Biochemist: The target is a DNA ligase D 3'-phosphoesterase domain-containing protein from Planctomycetota: MNGNRFVVQEHTTPEGIHWDLMLERDGVLLTFRLEDEPAQSLGHTVRAVKIFDHPLRFLTYEGPVQKGTGNVRIADRGAYECRSQSEDLLALALDGIVLRGDFTLTRIEGDEWRFSAQNAHERG

The starting antibody Fv is: VH: QVQLVQSGAEVKKPGASVKVSCKASGYNFLNIILHWVRQAPGQGLEYMGWIVPHDGFTNYAQKFQGRVTMTRDTSISTVYMEVRRLRSDDTAVYYCATLNYQRDVWGQGTLVTVSS VL: DIVMTQSPSSLSASVGDRVTITCRASQNVNNRLHWYQHEPGKAPKLLIYAANNLHGGVTSRFSGSGSGTDFTLTISTLQPEDFATYYCLQSNSRVKTFGGGTKVDIK

A model of the two together, with the target as the first chain:
């Protein structure tokens, strides 16, 4: 690995729970909001939304956010390697506790993306 | 480096189907998206749809929804594009392409002629 | 699907002329608008990506501008090798769409 880190932040709000996949790149965290638990990406596609970059402090921060209306905790962490990158695709090798192996982020349209393990079982 | 090699020209009758293949060479078949574009004689470029090789996810332009199917065989790094119920206005050169500004690669094109 | 309206559909110009081609999207495509050059018998060639970025190896006579719905390709000093048809392509939506093309003929 080239020393790049990732985390998955579990963000609890009054509206519900979402997960932010954060990839360290160029001094910031490239961030994708997952619409389901990260572990679901091991078996099938999870919808994601690309959102604004986050500061690096989120690699380790847990606790209140949004003036106390929300709370974050780290649901996964590890190193990653970007194997391929384009406007519409990120091929990633993740070495986390939950997310381990080869994964793909594929852009559908606008900021809407798909996230899944490359070796996830095919569904008919 | 990615190279896209397509199957040869086809002549078909109206009502038949055609299946064009596109083989990607290189080490990144699971790390690309492949698009299909066609050009009928005297016409402009027409976008048909795209496929993600690693999981088979597809999207088709509205005009082709229901008549076009894209599939892949990861063991031979090949995608397929099938057009069913061919009409004479499906006569065109069909291209597979990456449409990726970092790695803009096009297949050589496959002429499909539909005539009675 | 997003409709891309390209104009003019054709034009004639002399070597040395400045040529301007426009493309209008039916919806906001942000900067996800690209320009291709297409010569008969060859595969299309990318010139400009993301509205205004010159693709590697493409001569700086080509430039692009615009965002949102209105985009322009400019050839600053037309050369004989620029005789071709030019297409815009939007990549913002799930289904990409090409403009109708602009055929550039040399007088």
């Amino acid at each position: 690995m080239n020393g790049n880190r990732f985390v998955v932040q579990e963000h609890t709000t009054p509206e519900g729970i979402h997960w932010d996949l954060m990839l360290e790149r160029d001094g910031v965290l490239l961030t994708f909001r997952l619409e389901d638990e990260p572990a679901q990406s091991l078996g099938h596609t999870v919808r994601a939304v690309k959102i604004f970059d986050h500061p690096l402090r989120f690699l380790t921060y847990e606790g209140p956010v949004q003036k106390g209306t929300g709370n974050v905790r780290i649901a996964d962490r590890g190193a990653y390697e970007c194997r391929s990158q384009s406007e519409d695709l990120l091929a990633l090798a993740l070495d986390g506790i939950v997310l381990r192996g080869d994964f793909t982020l594929t852009r559908i349209e606008g900021d809407e993306w798909r996230f899944s393990a490359q070796n996830a079982h095919e569904r008919g | 480096q990615v190279q896209l090699v397509q199957s040869g020209a086809e002549v078909k009758k109206p009502g038949a189907s055609v299946k064009v293949s596109c083989k990607a060479s290189g080490y990144n078949f699971l790390n690309i998206i492949l698009h299909w574009v066609r050009q009928a004689p005297g016409q402009g470029l027409e976008y048909m749809g795209w496929i993600v090789p690693h999981d088979g996810f597809t999207n088709y332009a509205q005009k082709f929804q229901g008549r076009v199917t894209m599939t892949r065989d990861t063991s031979i790094s090949t995608v397929y594009m099938e057009v069913r119920r061919l009409r004479s206005d499906d006569t065109a050169v069909y291209y597979c392409a990456t449409l990726n500004y970092q790695r803009d690669v096009w297949g050589q094109g496959t002429l499909v002629t539909v005539s009675s | 699907d997003i409709v891309m309206t390209q104009s003019p559909s054709s034009l004639s110009a002399s070597v040395g002329d400045r040529v301007t081609i426009t493309c209008r999207a039916s919806q906001n495509v942000n900067n996800r608008l690209h320009w291709y050059q297409h010569e008969p018998g060859k595969a299309p060639k990318l010139l400009i990506y993301a509205a205004n970025n010159l693709h590697g190896g493409v001569t700086s006579r080509f430039s692009g501008s615009g965002s949102g719905t209105d985009f322009t390709l400019t050839i600053s000093t037309l050369q004989p090798e620029d005789f071709a048809t030019y297409y815009c392509l939007q990549s913002n939506s799930r289904v990409k769409t090409f403009g109708g093309g602009t055929k550039v003929d040399i007088k």

Structural biologist: Every structure and binding outcome here is predicted from a modeled interface, not measured.

Biochemist: Numbering each chain sequentially, with target residues unprefixed, should I expect L:N92Q and L:R94N to leave binding intact, or change it?

Structural biologist: Change it, much for the worse, by prediction. In the starting design, our reference, L:N92 makes backbone hydrogen bonds with R107 and G110, while L:R94 rests against I108 and forms a salt bridge with E109. Asparagine cannot supply that charge, which may matter, but the variant has no reliable pose to inspect.

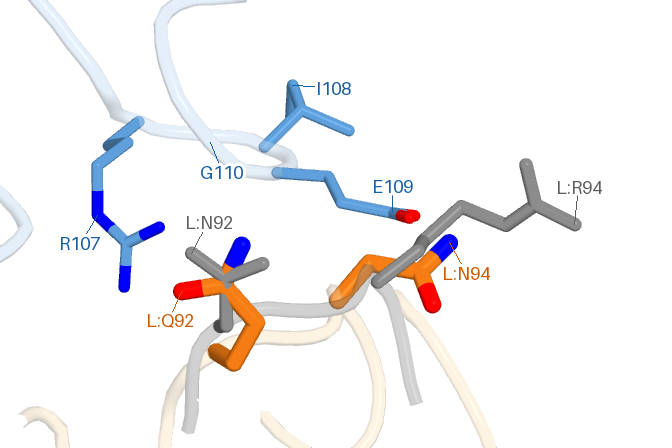
L:R94N and L:N92Q beside target R107, I108, E109 and G110, with old side chains gray, new ones orange and target residues blue. Only one of the repeated predictions is pictured each time, with dashes for its possible hydrogen bonds; the text follows the consensus of the predictions, so the two can differ.

Biochemist: Is H:Y101H with L:R94L a gain-of-affinity pair?

Structural biologist: No, predicted affinity falls sharply. H:Y101 lies against E87 in the reference, and histidine offers a smaller ring. Leucine at L:94 might suit I108 but cannot pair with the E109 carboxylate. The new contacts are uncertain, so either replacement could be responsible.

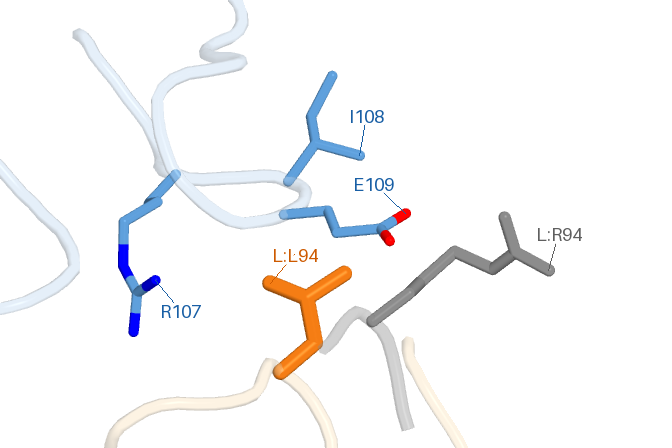
L:R94L near target R107, I108 and E109.

Biochemist: Relative to the reference, would H:I32Q and H:I33W raise or lower binding?

Structural biologist: Lower it greatly, the model predicts. In CDR-H1, H:I32 only grazes L89, whereas H:I33 nestles against D88, L89 and T106. Tryptophan may be too bulky there, though without a dependable pose that remains an inference.

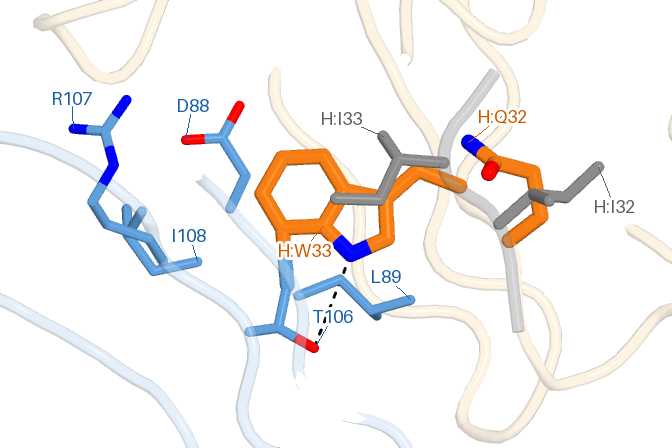
H:I33W and H:I32Q near target D88, L89 and T106.

Biochemist: Would H:N31L, H:F57Q and H:N100V leave binding intact?

Structural biologist: No, predicted binding is far weaker. H:N31 contacts S84 and A91 and hydrogen-bonds to Q118, H:F57 leans on I108 and R114, and H:N100 brushes S86. The replacements turn the asparagines nonpolar and remove an aromatic ring. The variant cannot be placed with confidence, and I cannot separate their effects.

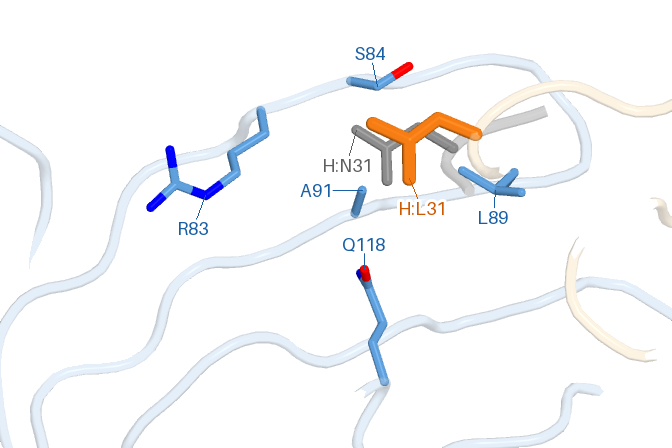
H:N31L near target S84, A91 and Q118.

Biochemist: Do H:H54T and L:K96E bring a gain in affinity?

Structural biologist: No, a large computed loss. H:H54 sits against T104 and Q118, which the shorter threonine may struggle to reach. L:K96 is near the likewise positive R107, so reversing its charge looks attractive, but the acidic E87 and D88 also border that region. No trustworthy pose settles either point.

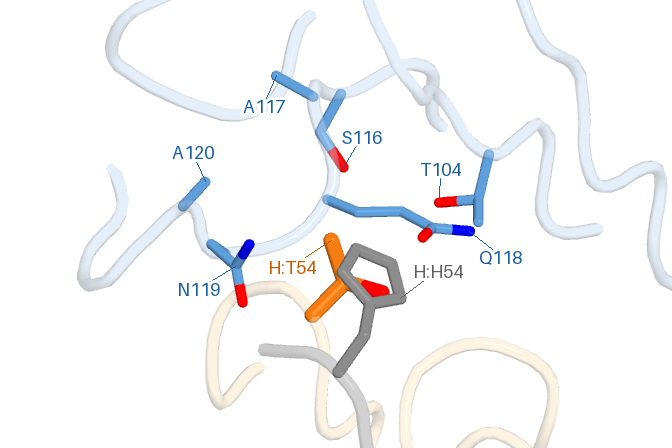
H:H54T near target T104, S116, A117 and Q118.

Biochemist: Would H:N100R with L:S93I raise or lower binding?

Structural biologist: Lower it steeply, by prediction. Both original residues make only glancing contact, H:N100 with S86 and L:S93 with I108 and E109. Both replacements add bulk, but their placement is unresolved, and the contacts don't explain so large a drop.

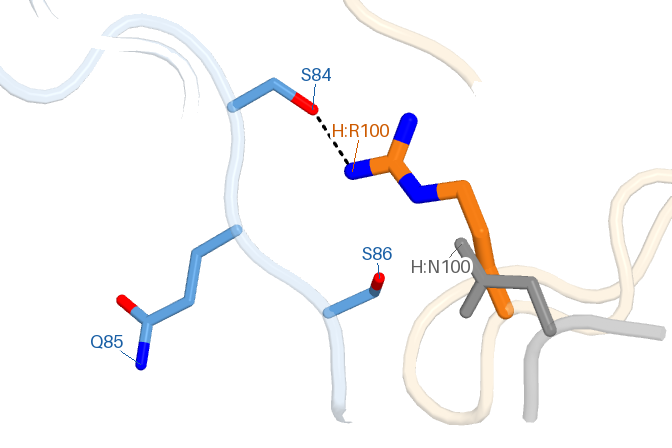
H:N100R near target S84, Q85 and S86.

Biochemist: Should I expect H:W50G and H:N100G to change binding?

Structural biologist: Yes, expect it to become much worse. H:W50 covers T106 and I108, while glycine there keeps no stable contact. H:G100 still skims S86. H:V52 picks up T106 and H:Y27 hydrogen-bonds to the R83 backbone, but H:H54 loses Q118 and L:R94 its salt bridge with E109. Removing the indole plausibly leaves a gap, and the glycines may loosen the loops.

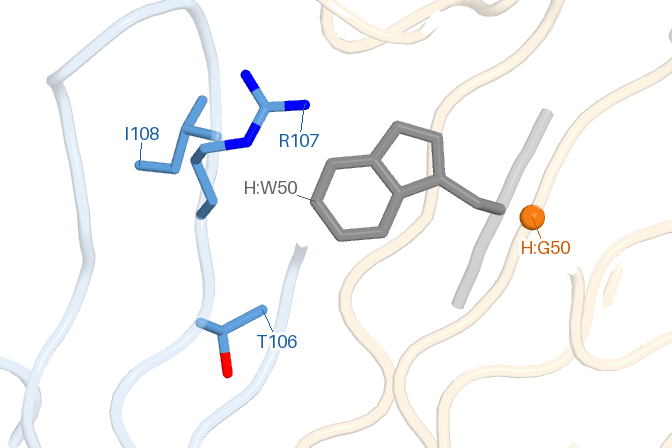
H:W50G near target T106, R107 and I108.

Biochemist: Is H:D55N, L:N92Q and L:K96H a gain-of-affinity combination?

Structural biologist: No, modeled affinity drops heavily. Neutralizing H:D55 removes the charge behind its salt bridge with R114, and lengthening L:N92 might disturb its backbone bonds with R107 and G110. Histidine at L:96 should ease repulsion from R107, but any benefit seems outweighed. The resulting pose is too uncertain to say more.

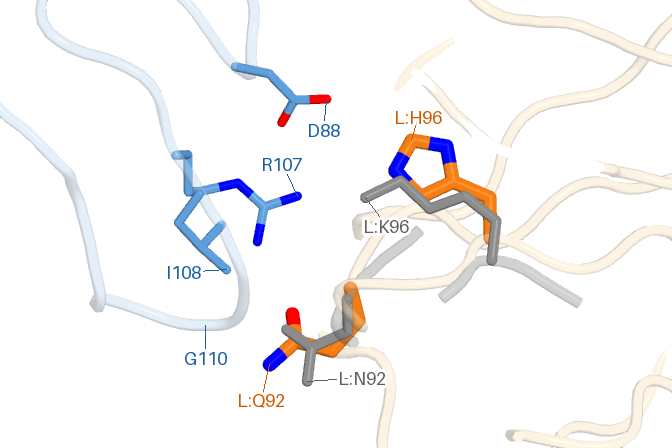
L:N92Q and L:K96H near target D88, R107, I108 and G110.

Biochemist: Against the reference, would H:N31H and H:H54E raise or lower binding?

Structural biologist: Lower it by a wide margin, in the prediction. Both original residues engage Q118, H:N31 by a hydrogen bond and H:H54 by packing that extends to T104. Glutamate trades that ring for a negative charge, perhaps a poor match, although the new contacts cannot be assigned reliably.

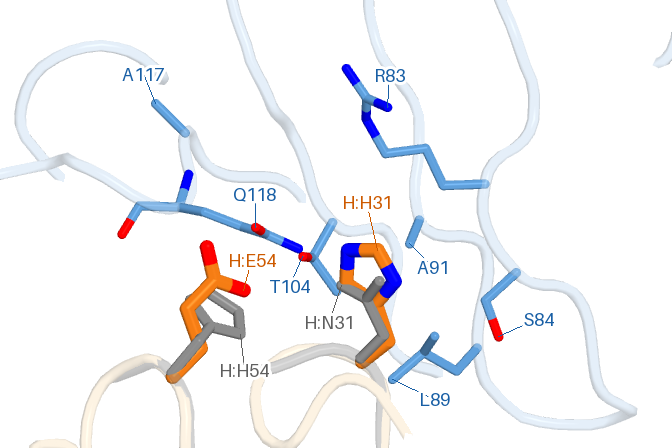
H:N31H and H:H54E laid onto the reference pose, near target S84, A91, T104 and Q118.

Biochemist: Would H:L30A, H:F57E and L:S93M leave binding intact, or change it?

Structural biologist: Change it, with predicted binding far worse. H:E57 gains a salt bridge with R114 but gives up phenylalanine's contact with I108. H:A30 loses a faint touch on T104, and L:M93 stays as peripheral as serine. Elsewhere, H:N31 leaves S84 and H:Q102 meets Q85. Lost packing may contribute, and a new salt bridge evidently guarantees nothing.

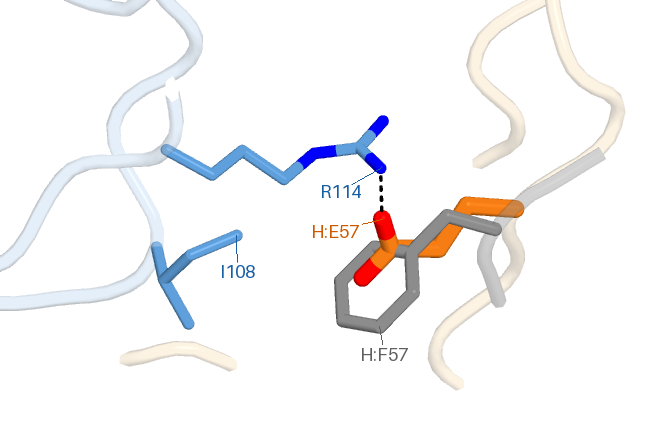
H:F57E near target I108 and R114.

Biochemist: Are H:H54F and L:K96R gain-of-affinity replacements?

Structural biologist: Yes, together they improve predicted affinity, and this design becomes the reference. Where histidine meets T104 and Q118, H:F54 also reaches D102, F103 and A117, suggesting that a larger, nonpolar ring fits this surface. L:R96 forms salt bridges with E87 and D88, where lysine merely sits near R107, and its broad guanidinium group may be why. H:D55 gains a hydrogen bond to S116 and H:F57 contacts E122, though H:N31 loses its bond to Q118.

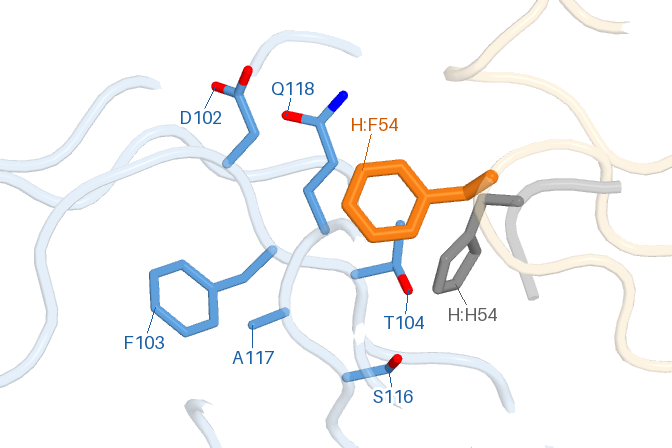
H:H54F near target D102, F103, T104, A117 and Q118.

Biochemist: Relative to that reference, would H:F57Y and L:S93G raise or lower binding?

Structural biologist: Raise it, the model predicts, so both carry forward. H:Y57 keeps R114, and aromatic rings generally suit arginine, but it loses I108 and E122. L:G93, like serine, just brushes I108 and E109, while L:R94 comes away from I108. These contacts don't account for the improvement.

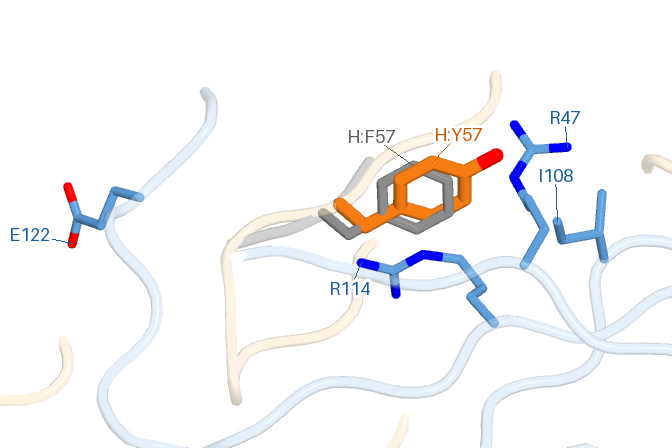
H:F57Y near target R47, I108, R114 and E122.

Biochemist: Should I expect H:L99E, H:Y101N and L:S91N to leave binding intact, or change it?

Structural biologist: Expect a change for the better, and all three join the reference. L:S91 already bonds with E87 and, through a backbone hydrogen bond, R107. L:N91 keeps those, packs against E87 and adds hydrogen bonds to D88 and R107. An amide both donates and accepts, which probably suits this mixed-charge patch. H:N101 exchanges tyrosine's now marginal E87 contact for hydrogen bonds with the Q85 backbone.

H:N100 also bonds to S84, and L:R94 recovers I108 and its salt bridge with E109. However, L:R96 loses its bridge to E87, and H:E99 puts a negative charge near D88 where leucine has no lasting contact, so not every replacement necessarily helps.

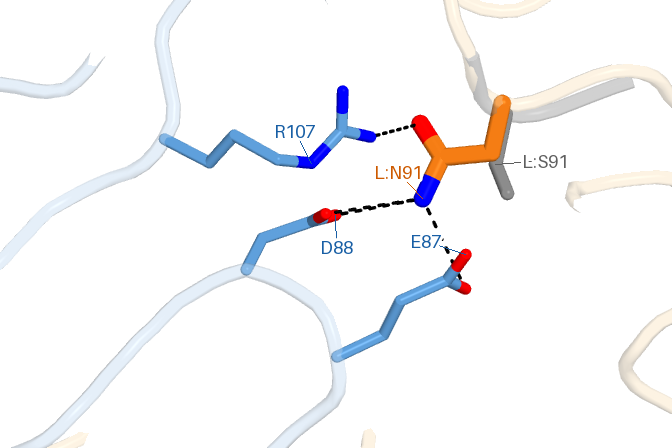
L:S91N near target E87, D88 and R107.

Biochemist: Do H:I32V, H:Y57W and L:R32P increase affinity?

Structural biologist: No, they greatly reduce predicted affinity, and the reference stands. H:W57 adds T106 and I108 to its R114 contact, L:G93 gains a backbone hydrogen bond with R107, and H:V32 grazes S84 instead of L89. But L:P32, though still against E87, loses arginine's salt bridge there and its packing with R107. H:F54 also loses D102 and S116, and H:D55 its bond to S116. Those losses may outweigh the added contacts.

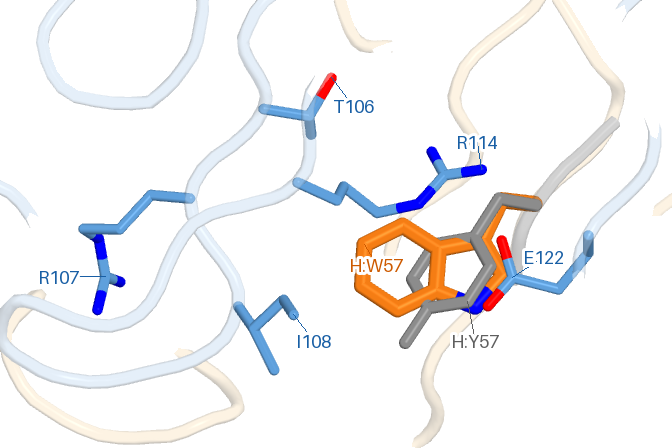
H:Y57W near target T106, I108 and R114.

Biochemist: Which design comes out best overall?

Structural biologist: The one carrying H:H54F, H:F57Y, H:L99E, H:Y101N, L:S91N, L:S93G and L:K96R, predicted to bind far better than the start: VH: QVQLVQSGAEVKKPGASVKVSCKASGYNFLNIILHWVRQAPGQGLEYMGWIVPFDGYTNYAQKFQGRVTMTRDTSISTVYMEVRRLRSDDTAVYYCATENNQRDVWGQGTLVTVSS VL: DIVMTQSPSSLSASVGDRVTITCRASQNVNNRLHWYQHEPGKAPKLLIYAANNLHGGVTSRFSGSGSGTDFTLTISTLQPEDFATYYCLQNNGRVRTFGGGTKVDIK

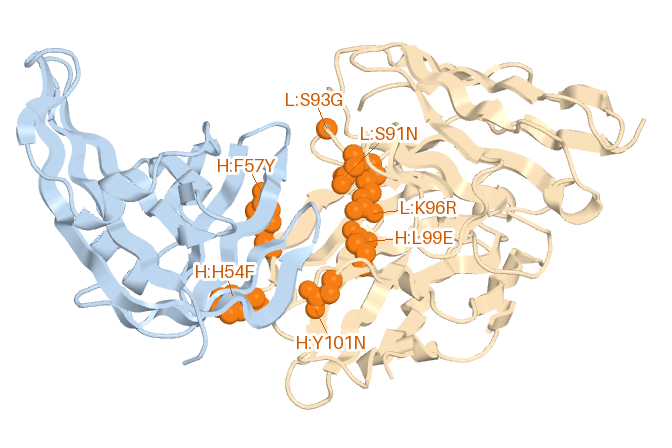
The final complex, with the target pale blue, the binder pale orange and side chains that differ from the start as orange spheres.

Biochemist: So what does this target want from a binder?

Structural biologist: The predictions favor heavy-chain packing across its strands: isoleucine at H:33 against D88 and L89, tryptophan at H:50 on T106, phenylalanine at H:54 across D102 to T104 and S116 to Q118, and tyrosine at H:57 against R114. They favor complementary charges, with aspartate at H:55 for R114 and arginines at L:32, L:94 and L:96 for E87, E109 and D88, respectively. Asparagines supply side-chain and backbone hydrogen bonds, at L:91 and L:92 around R107, and at H:31, H:100 and H:101 along S84 and Q85.

Every replacement comes in company, so individual preferences remain inferences. Still, the predictions argue against removing those charges, stripping the rings from H:50, H:54 or H:57, enlarging H:33, or adding a local contact at the expense of established ones.